Scientist: How does a nanobody grip a mostly helical surface where methionines and aromatic rings lie among charged side chains? The target is the B12-binding N-terminal domain of monomethylamine corrinoid protein 1 from Methanosarcina acetivorans.

Target: MANQEIFDKLTNAIATQNVAGCAQLAQEALDAGISPLDIITKGLSPGMKIIGDKFEAAEVFLPQIMMSAKAMEAAMKVLTPELEKTKVEGE

Starting nanobody: EVQLVESGGGLVQAGGSLRLFCAASGFTVRYYVVAWLRQAPGKRREWVAYINSNGNANYADSVRDRFTISRDNAKNTVSLQMNSLKPEDTAIYFCAAATFFSRRRGDLYLFSLHWGQGTQVTVSS

Predicted structure:
């Protein structure tokens, strides 16, 4: 329940291009004990799926995608050190 | 190592032309959307043009009839031909390459994004 709330916030931050907010939410999720893999797969990735689907539907254009990607990148800068400690499954 | 490297920037008189190049190494540019963006002093970075993997090009309104983006997959490059340059085109120009991919049977929908370092274009009046 509480984790789903932060996942939803992460998803929304990606989908609405909130770069700084996404990084803050990723750190909050780590501080709450959520694994980096769960943050990525349950919060961030669904946001990228939303923006990707909108792109395929011609509802957004490249600038929005690039900003959503910058939000993802900002969150990944927070998460990458923790991923290295946990032997996260790669590609 | 994955890199994008811009070249072709410089100083040019208003009304002149420049051709920028974006060279990719460590990945095949063929499968990516490649974009040019620019950032003028004190302004936000704005998109200029992009070209899809199919070769379809799109342009910001401010450059549509003056700039042409093209890709050369054999050379692993994308270029931006800039004609009829104006002082307001003065900026650092960046190329970026982006694609979507999935892992873990679709559970992990990811975005790959690579940025170049930027090349300065200065248009004097």
């Amino acid at each position: 329940m509480a984790n789903q709330e932060i996942f939803d916030k992460l998803t929304n931050a990606i989908a609405t291009q909130n770069v700084a907010g996404c990084a803050q939410l990723a750190q909050e999720a780590l501080d709450a004990g959520i694994s980096p893999l769960d943050i990525i797969t349950k919060g961030l990735s669904p946001g990228m799926k939303i923006i990707g689907d909108k792109f395929e539907a011609a509802e957004v254009f490249l600038p929005q995608i690039m900003m959503s990607a910058k939000a993802m990148e900002a969150a990944m800068k927070v998460l990458t050190p923790e991923l290295e400690k946990t032997k996260v499954e790669g590609e | 190592e994955v890199q994008l490297v811009e070249s072709g920037g410089g100083l040019v008189q208003a009304g002149g032309s420049l051709r920028l190049f974006c060279a990719a190494s460590g990945f095949t540019v063929r499968y990516y959307v490649v974009a040019w963006l620019r950032q003028a002093p004190g302004k936000r970075r704005e998109w200029v043009a992009y070209i899809n993997s199919n070769g379809n090009a799109n342009y910001a309104d401010s450059v549509r009839d003056r700039f042409t983006i093209s890709r050369d997959n054999a050379k692993n490059t994308v270029s931006l031909q800039m004609n009829s340059l104006k002082p307001e085109d003065t900026a650092i120009y960046f190329c970026a390459a982006a694609t979507f991919f999935s892992r873990r049977r679709g559970d992990l929908y990811l975005f790959s994004l690579h940025w170049g370092q930027g090349t300065q274009v200065t248009v004097s009046s």

Colleague: It has to cover oily groups without stranding charges away from water. Every structure here, like every gain, loss or tie, is a computed estimate rather than a measurement. Numbering is sequential along each chain, with no antibody scheme. Each design is compared with the best so far, the reference, initially a starting nanobody with no reliable pose.

Scientist: What does R103→L in CDR3 do?

Colleague: It ranks just as poorly, so the reference stays. Trading a charge for a hydrophobic side chain leaves the pose uncertain, with no contacts to interpret.

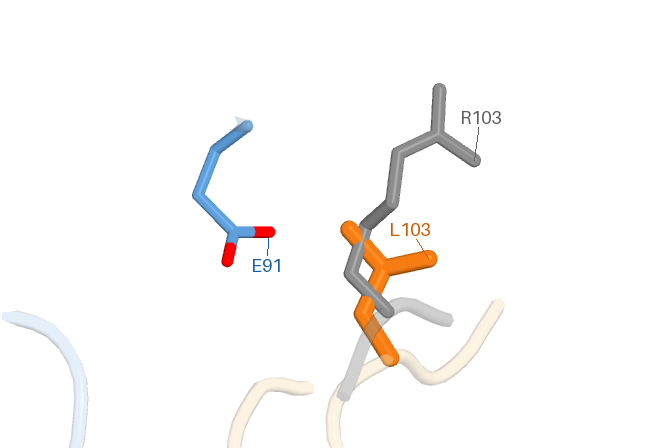
R103→L is shown with target E91, with the old side chain gray, the new one orange and target residues blue. Dashes in these pictures mark polar contacts in a single prediction; the text goes by what most predictions agree on, which may be fewer bonds.

Scientist: And V33→T/N52→M, in CDR1 and CDR2?

Colleague: The pair ranks better and becomes the reference. A credible pose appears, with binder M52 against target F55 and binder T33 grazing the same ring. Flexible, nonpolar methionine plausibly suits an aromatic face, but the two effects cannot be separated.

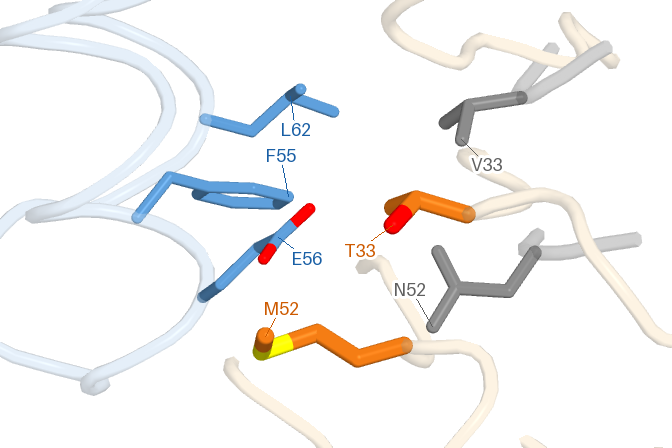
V33→T/N52→M is shown with target F55, E56 and L62.

Scientist: What about N58→Y in CDR2 with A98→L/G106→R/L108→I in CDR3?

Colleague: They are predicted to improve binding, and all four carry forward. Y58 rests on target F61, which asparagine only brushed. L98 just reaches target F55, L62 and I65, and R106 meets target L37, where their predecessors had no lasting contacts. Position 108 trades glancing contacts with target I40 and S45 for packing on T41. Fuller hydrophobic coverage probably helps, though no single substitution can claim the gain.

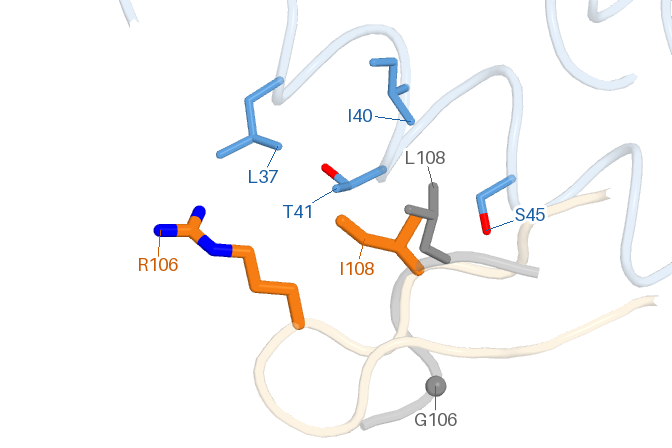
L108→I/G106→R is shown with target L37, I40, T41 and S45.

Scientist: How does Y50→W/I108→Q, in CDR2 and CDR3, fare?

Colleague: It ranks far worse, and the pose becomes unreliable. In the reference, binder Y50 sits among target F55, F61 and L62, while I108 lies on target T41. Tryptophan may be too bulky for that cluster, although glutamine could share the blame.

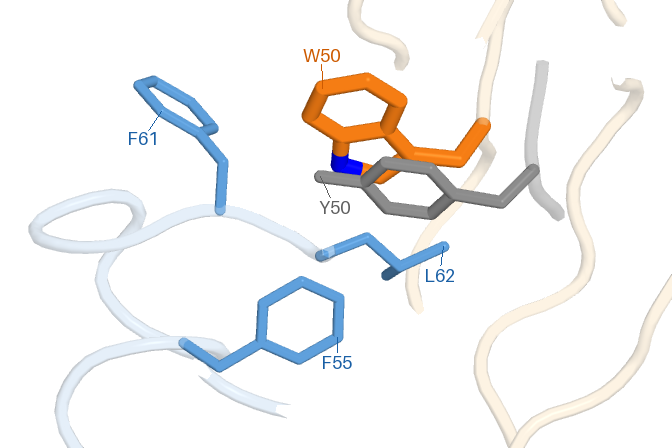
Y50→W is shown with target F55, F61 and L62.

Scientist: And F100→I alone, in CDR3?

Colleague: This ranks better and is kept. Phenylalanine touches target M48, G52 and I65, whereas isoleucine retains M48 and I65. No added contact explains the gain; perhaps the smaller, branched side chain fits more comfortably between the helices.

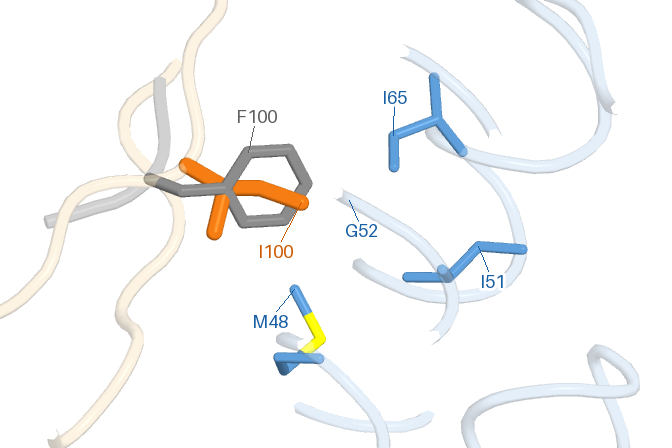
F100→I is shown with target M48, I51, G52 and I65.

Scientist: What happens with M52→N/Y58→N/L98→A/I100→F?

Colleague: Restoring these starting residues is predicted to impair binding severely. No dependable pose remains. The reference has binder M52 on target F55 and E56, Y58 on target F61, and L98 and I100 on target I65. This packing seems to matter collectively.

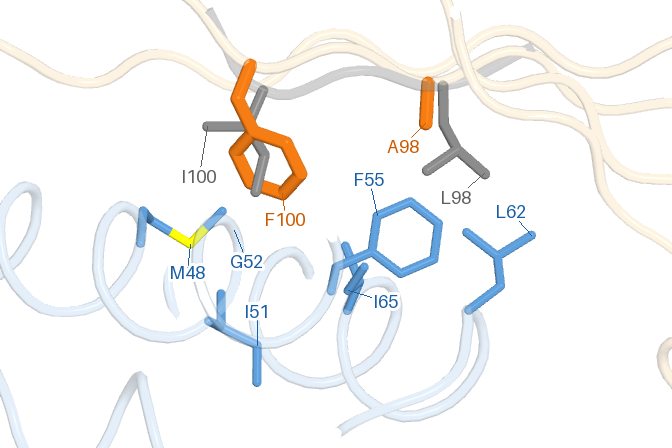
I100→F/L98→A is shown with target M48, I51, G52, F55, L62 and I65.

Scientist: What does I108→N do in CDR3?

Colleague: The ranking hardly moves, so I108 stays. Asparagine lies against target T41 as isoleucine does, suggesting that this partly polar spot accepts either chemistry. Elsewhere, binder L37 gains target L62 and binder F111 gains target I65, while Y58 loses target F61 and I100 loses target I65.

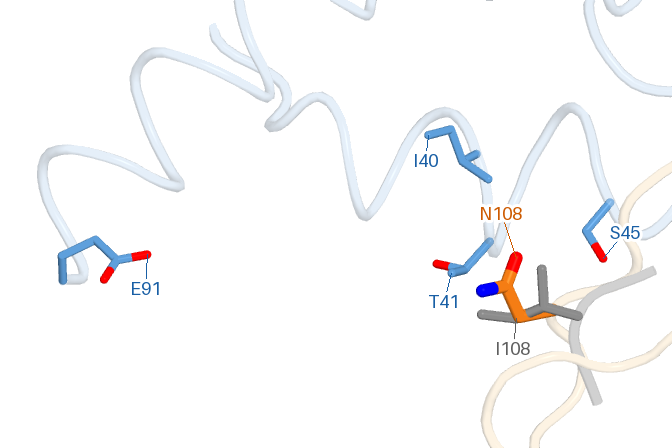
I108→N is shown with target I40, T41, S45 and E91.

Scientist: And its neighbour, Y109→D?

Colleague: That design ranks worse. The backbone hydrogen bond to target S45 survives, but packing on target K49 disappears, and other CDR3 contacts rearrange. Aspartate might seem a natural partner for lysine, yet no salt bridge appears. Lysine also has a long hydrocarbon stem, which a ring probably covers better.

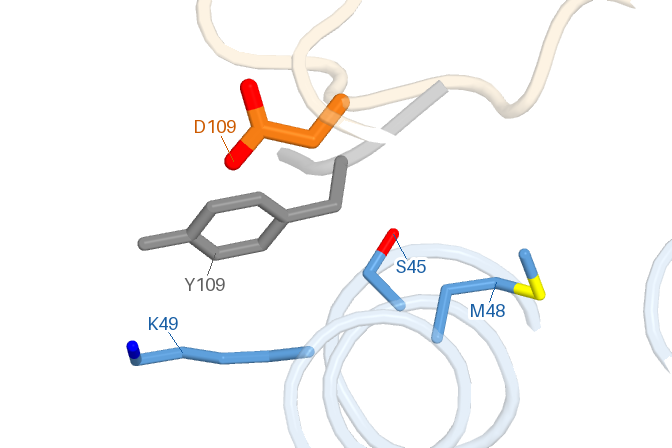
Y109→D is shown with target S45, M48 and K49.

Scientist: How about R30→G/M52→N/Y58→N/R106→S, across all three loops?

Colleague: It ranks far worse. Positions 30 and 106 have no stable contact in either this design or the reference. Binder N52 merely grazes target E56, giving up methionine's packing on F55 and E56, though N58 still meets target F61. Binder I100 loses target I65, while N54 gains a hydrogen bond to target E56. The lost packing is a plausible cause, but nothing isolates it.

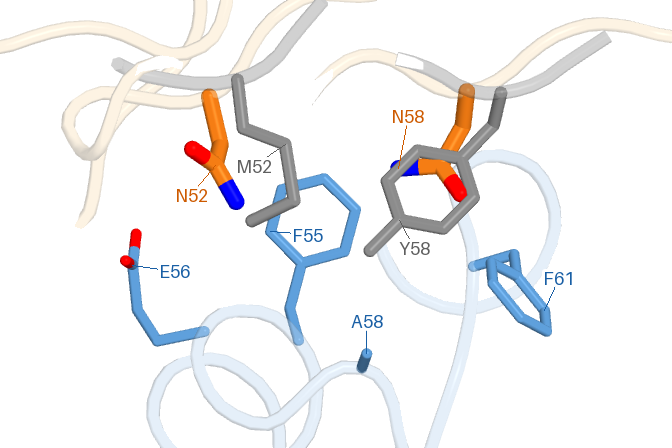
M52→N/Y58→N is shown with target F55, E56, A58 and F61.

Scientist: What comes of Y31→D/F111→H, in CDR1 and CDR3?

Colleague: Together they are predicted to impair binding greatly, leaving no trustworthy pose. In the reference, Y31 has no steady partner, while F111 covers target M48 and A69. Both substitutions add polarity, and either could be responsible, since even a residue without contacts can shape a loop.

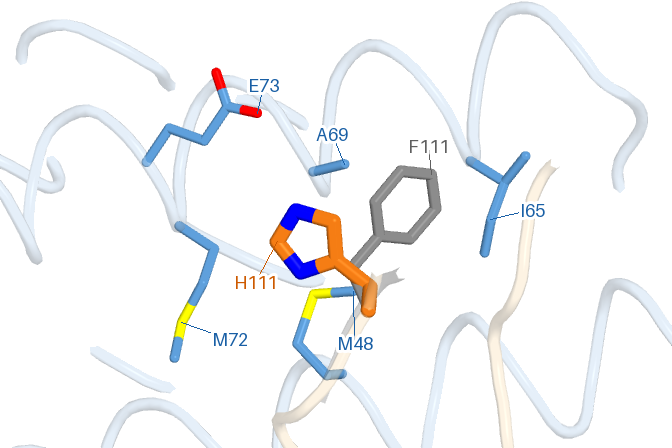
F111→H is shown with target M48, I65, A69, M72 and E73.

Scientist: Does R103→D in CDR3 change anything?

Colleague: It ranks about level, and the reference stands. Neither side chain holds on to the target, which may be why reversing the charge matters little. Among the shifts elsewhere, binder I100 exchanges target M48 and I65 for G52, and binder R105 gains a hydrogen bond to the backbone of target E91.

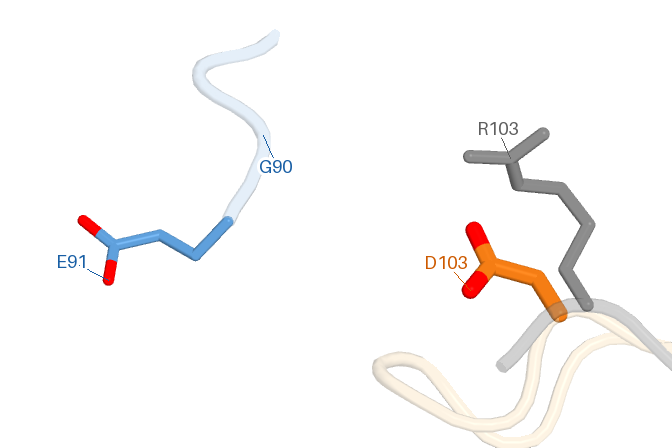
R103→D is shown with target G90 and E91.

Scientist: And M52→K/F111→H, in CDR2 and CDR3?

Colleague: This pair is predicted to improve binding and becomes the reference. K52 gives up target E56 but still packs on F55, adding a hydrogen bond to its backbone. H111 keeps target M48 and A69, reaches M72 and E73, and hydrogen-bonds to E73. Both seem to combine packing with a well-placed donor. Histidine is thus acceptable here, which casts suspicion on Y31→D in the earlier pair, unless K52 is compensating.

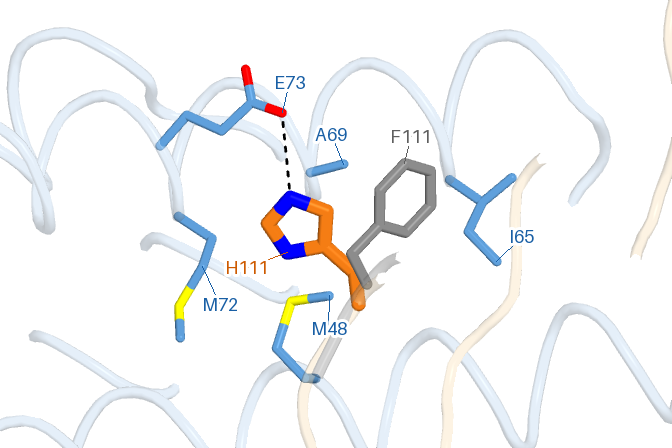
F111→H is shown with target M48, I65, A69, M72 and E73.

Scientist: What about V29→F/V34→M/Y58→N/T99→R?

Colleague: The design ranks far worse. Positions 29 and 34 in CDR1 and 99 in CDR3 have no persistent target contact before or after. N58 only skims target F61, where tyrosine packed. Binder A35 and W47 also lose target L62, and Y50 loses its hydrogen bond to that residue's backbone. Removing the ring may contribute, but the three larger side chains could also distort the loops.

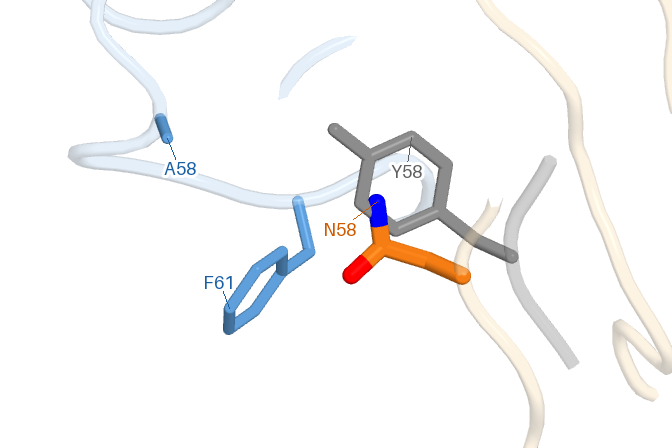
Y58→N is shown with target A58 and F61.

Scientist: How does K52→Y/I108→N compare?

Colleague: It is predicted to impair binding sharply, with no reliable pose. The reference has K52 packed and hydrogen-bonded at target F55, and I108 on target T41. Because I108→N alone is roughly neutral in an earlier background, tyrosine is the likelier cause. Its rigid ring may not fit where flexible methionine and lysine do.

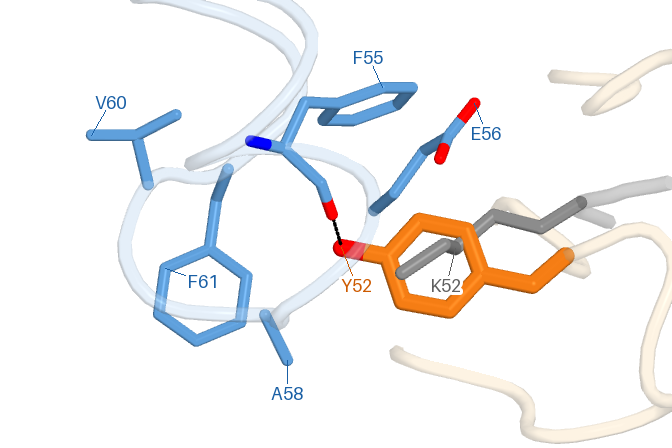
K52→Y is shown with target F55, E56, A58, V60 and F61.

Scientist: And Y50→S/Y109→T?

Colleague: This ranks far worse, and its placement is uncertain. In the reference, binder Y50 packs on target F55 and L62 and bonds to the L62 backbone. Y109 covers target M48 and K49, with a backbone hydrogen bond to S45. Serine and threonine keep a hydroxyl but probably lack the reach and surface of the rings; their separate costs are unknown.

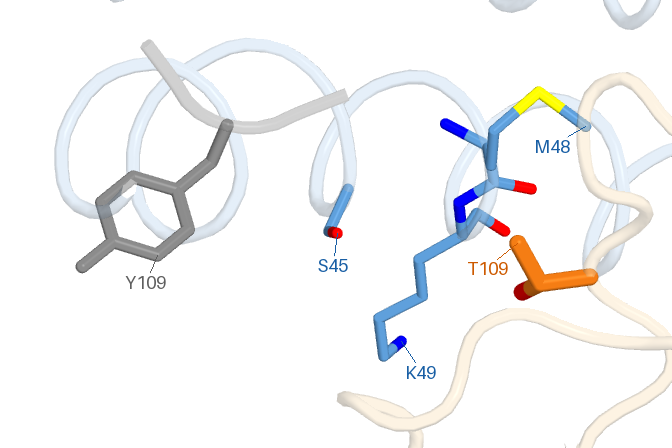
Y109→T is shown with target S45, M48 and K49, with the old binder laid onto the new pose.

Scientist: What does L113→Y in CDR3 do?

Colleague: It is predicted to impair binding heavily. Leucine lies on target M66, whereas tyrosine moves to target A69 and E73 and hydrogen-bonds to E73. Meanwhile, target L62 loses its packing with binder W47 and its backbone bond to Y50. The larger ring may tilt the binder, gaining a local bond at the expense of the wider fit.

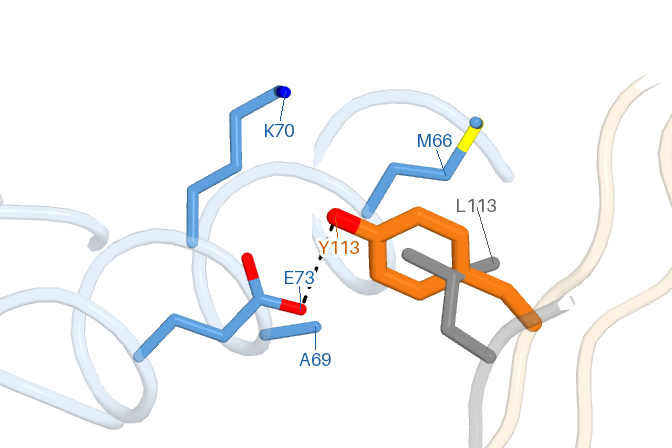
L113→Y is shown with target M66, A69, K70 and E73.

Scientist: And S102→L, also in CDR3?

Colleague: It ranks slightly better and is kept. Neither residue steadily touches the target, so contacts do not explain this small gain.

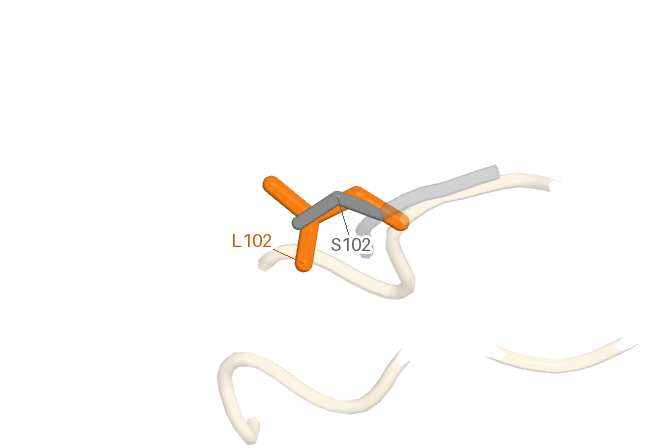
S102→L is shown with no target residue close enough to draw.

Scientist: Which design is best overall?

Colleague: The one carrying V33→T/N52→K/N58→Y/A98→L/F100→I/S102→L/G106→R/L108→I/F111→H. It ranks far better than the start and has a confidently predicted interface.

Final nanobody: EVQLVESGGGLVQAGGSLRLFCAASGFTVRYYTVAWLRQAPGKRREWVAYIKSNGNAYYADSVRDRFTISRDNAKNTVSLQMNSLKPEDTAIYFCAALTIFLRRRRDIYLHSLHWGQGTQVTVSS

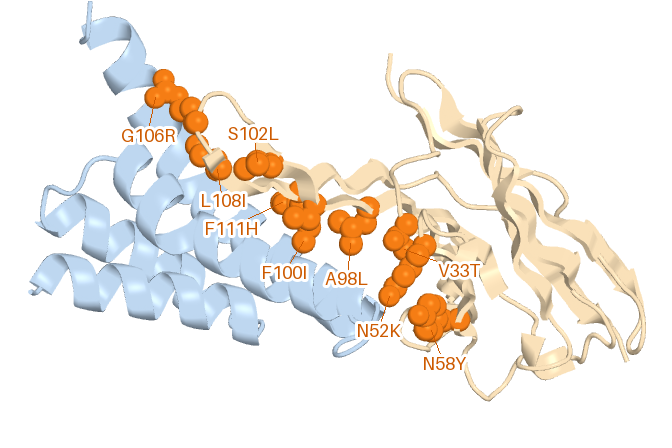
The whole final complex is shown with the target pale blue, the binder pale orange and side chains that differ from the start as orange spheres.

Scientist: So what does this target want from a binder?

Colleague: The predictions favor broad hydrophobic packing with a few well-placed hydrogen bonds. Around target F55, F61 and L62, that means tyrosines at binder positions 50 and 58 and a long, flexible residue such as lysine at 52, supported by T33, A35 and framework W47.

Over target M48, I65 and M66, they favor aliphatic binder residues at 98 and 100, joined by framework W115. Binder Y109 supplies a ring for target M48 and K49, and H111 offers both packing and a donor for target E73. Several of these preferences rest on grouped substitutions. Binder position 108 accepts isoleucine or asparagine, and 103 tolerates either charge.

The predictions argue against aspartate at 109, phenylalanine at 100, tyrosine at 113 and, less certainly, tryptophan at 50, tyrosine at 52 or small polar replacements for the interface tyrosines. An extra hydrogen bond appears worthwhile only when the surrounding packing survives.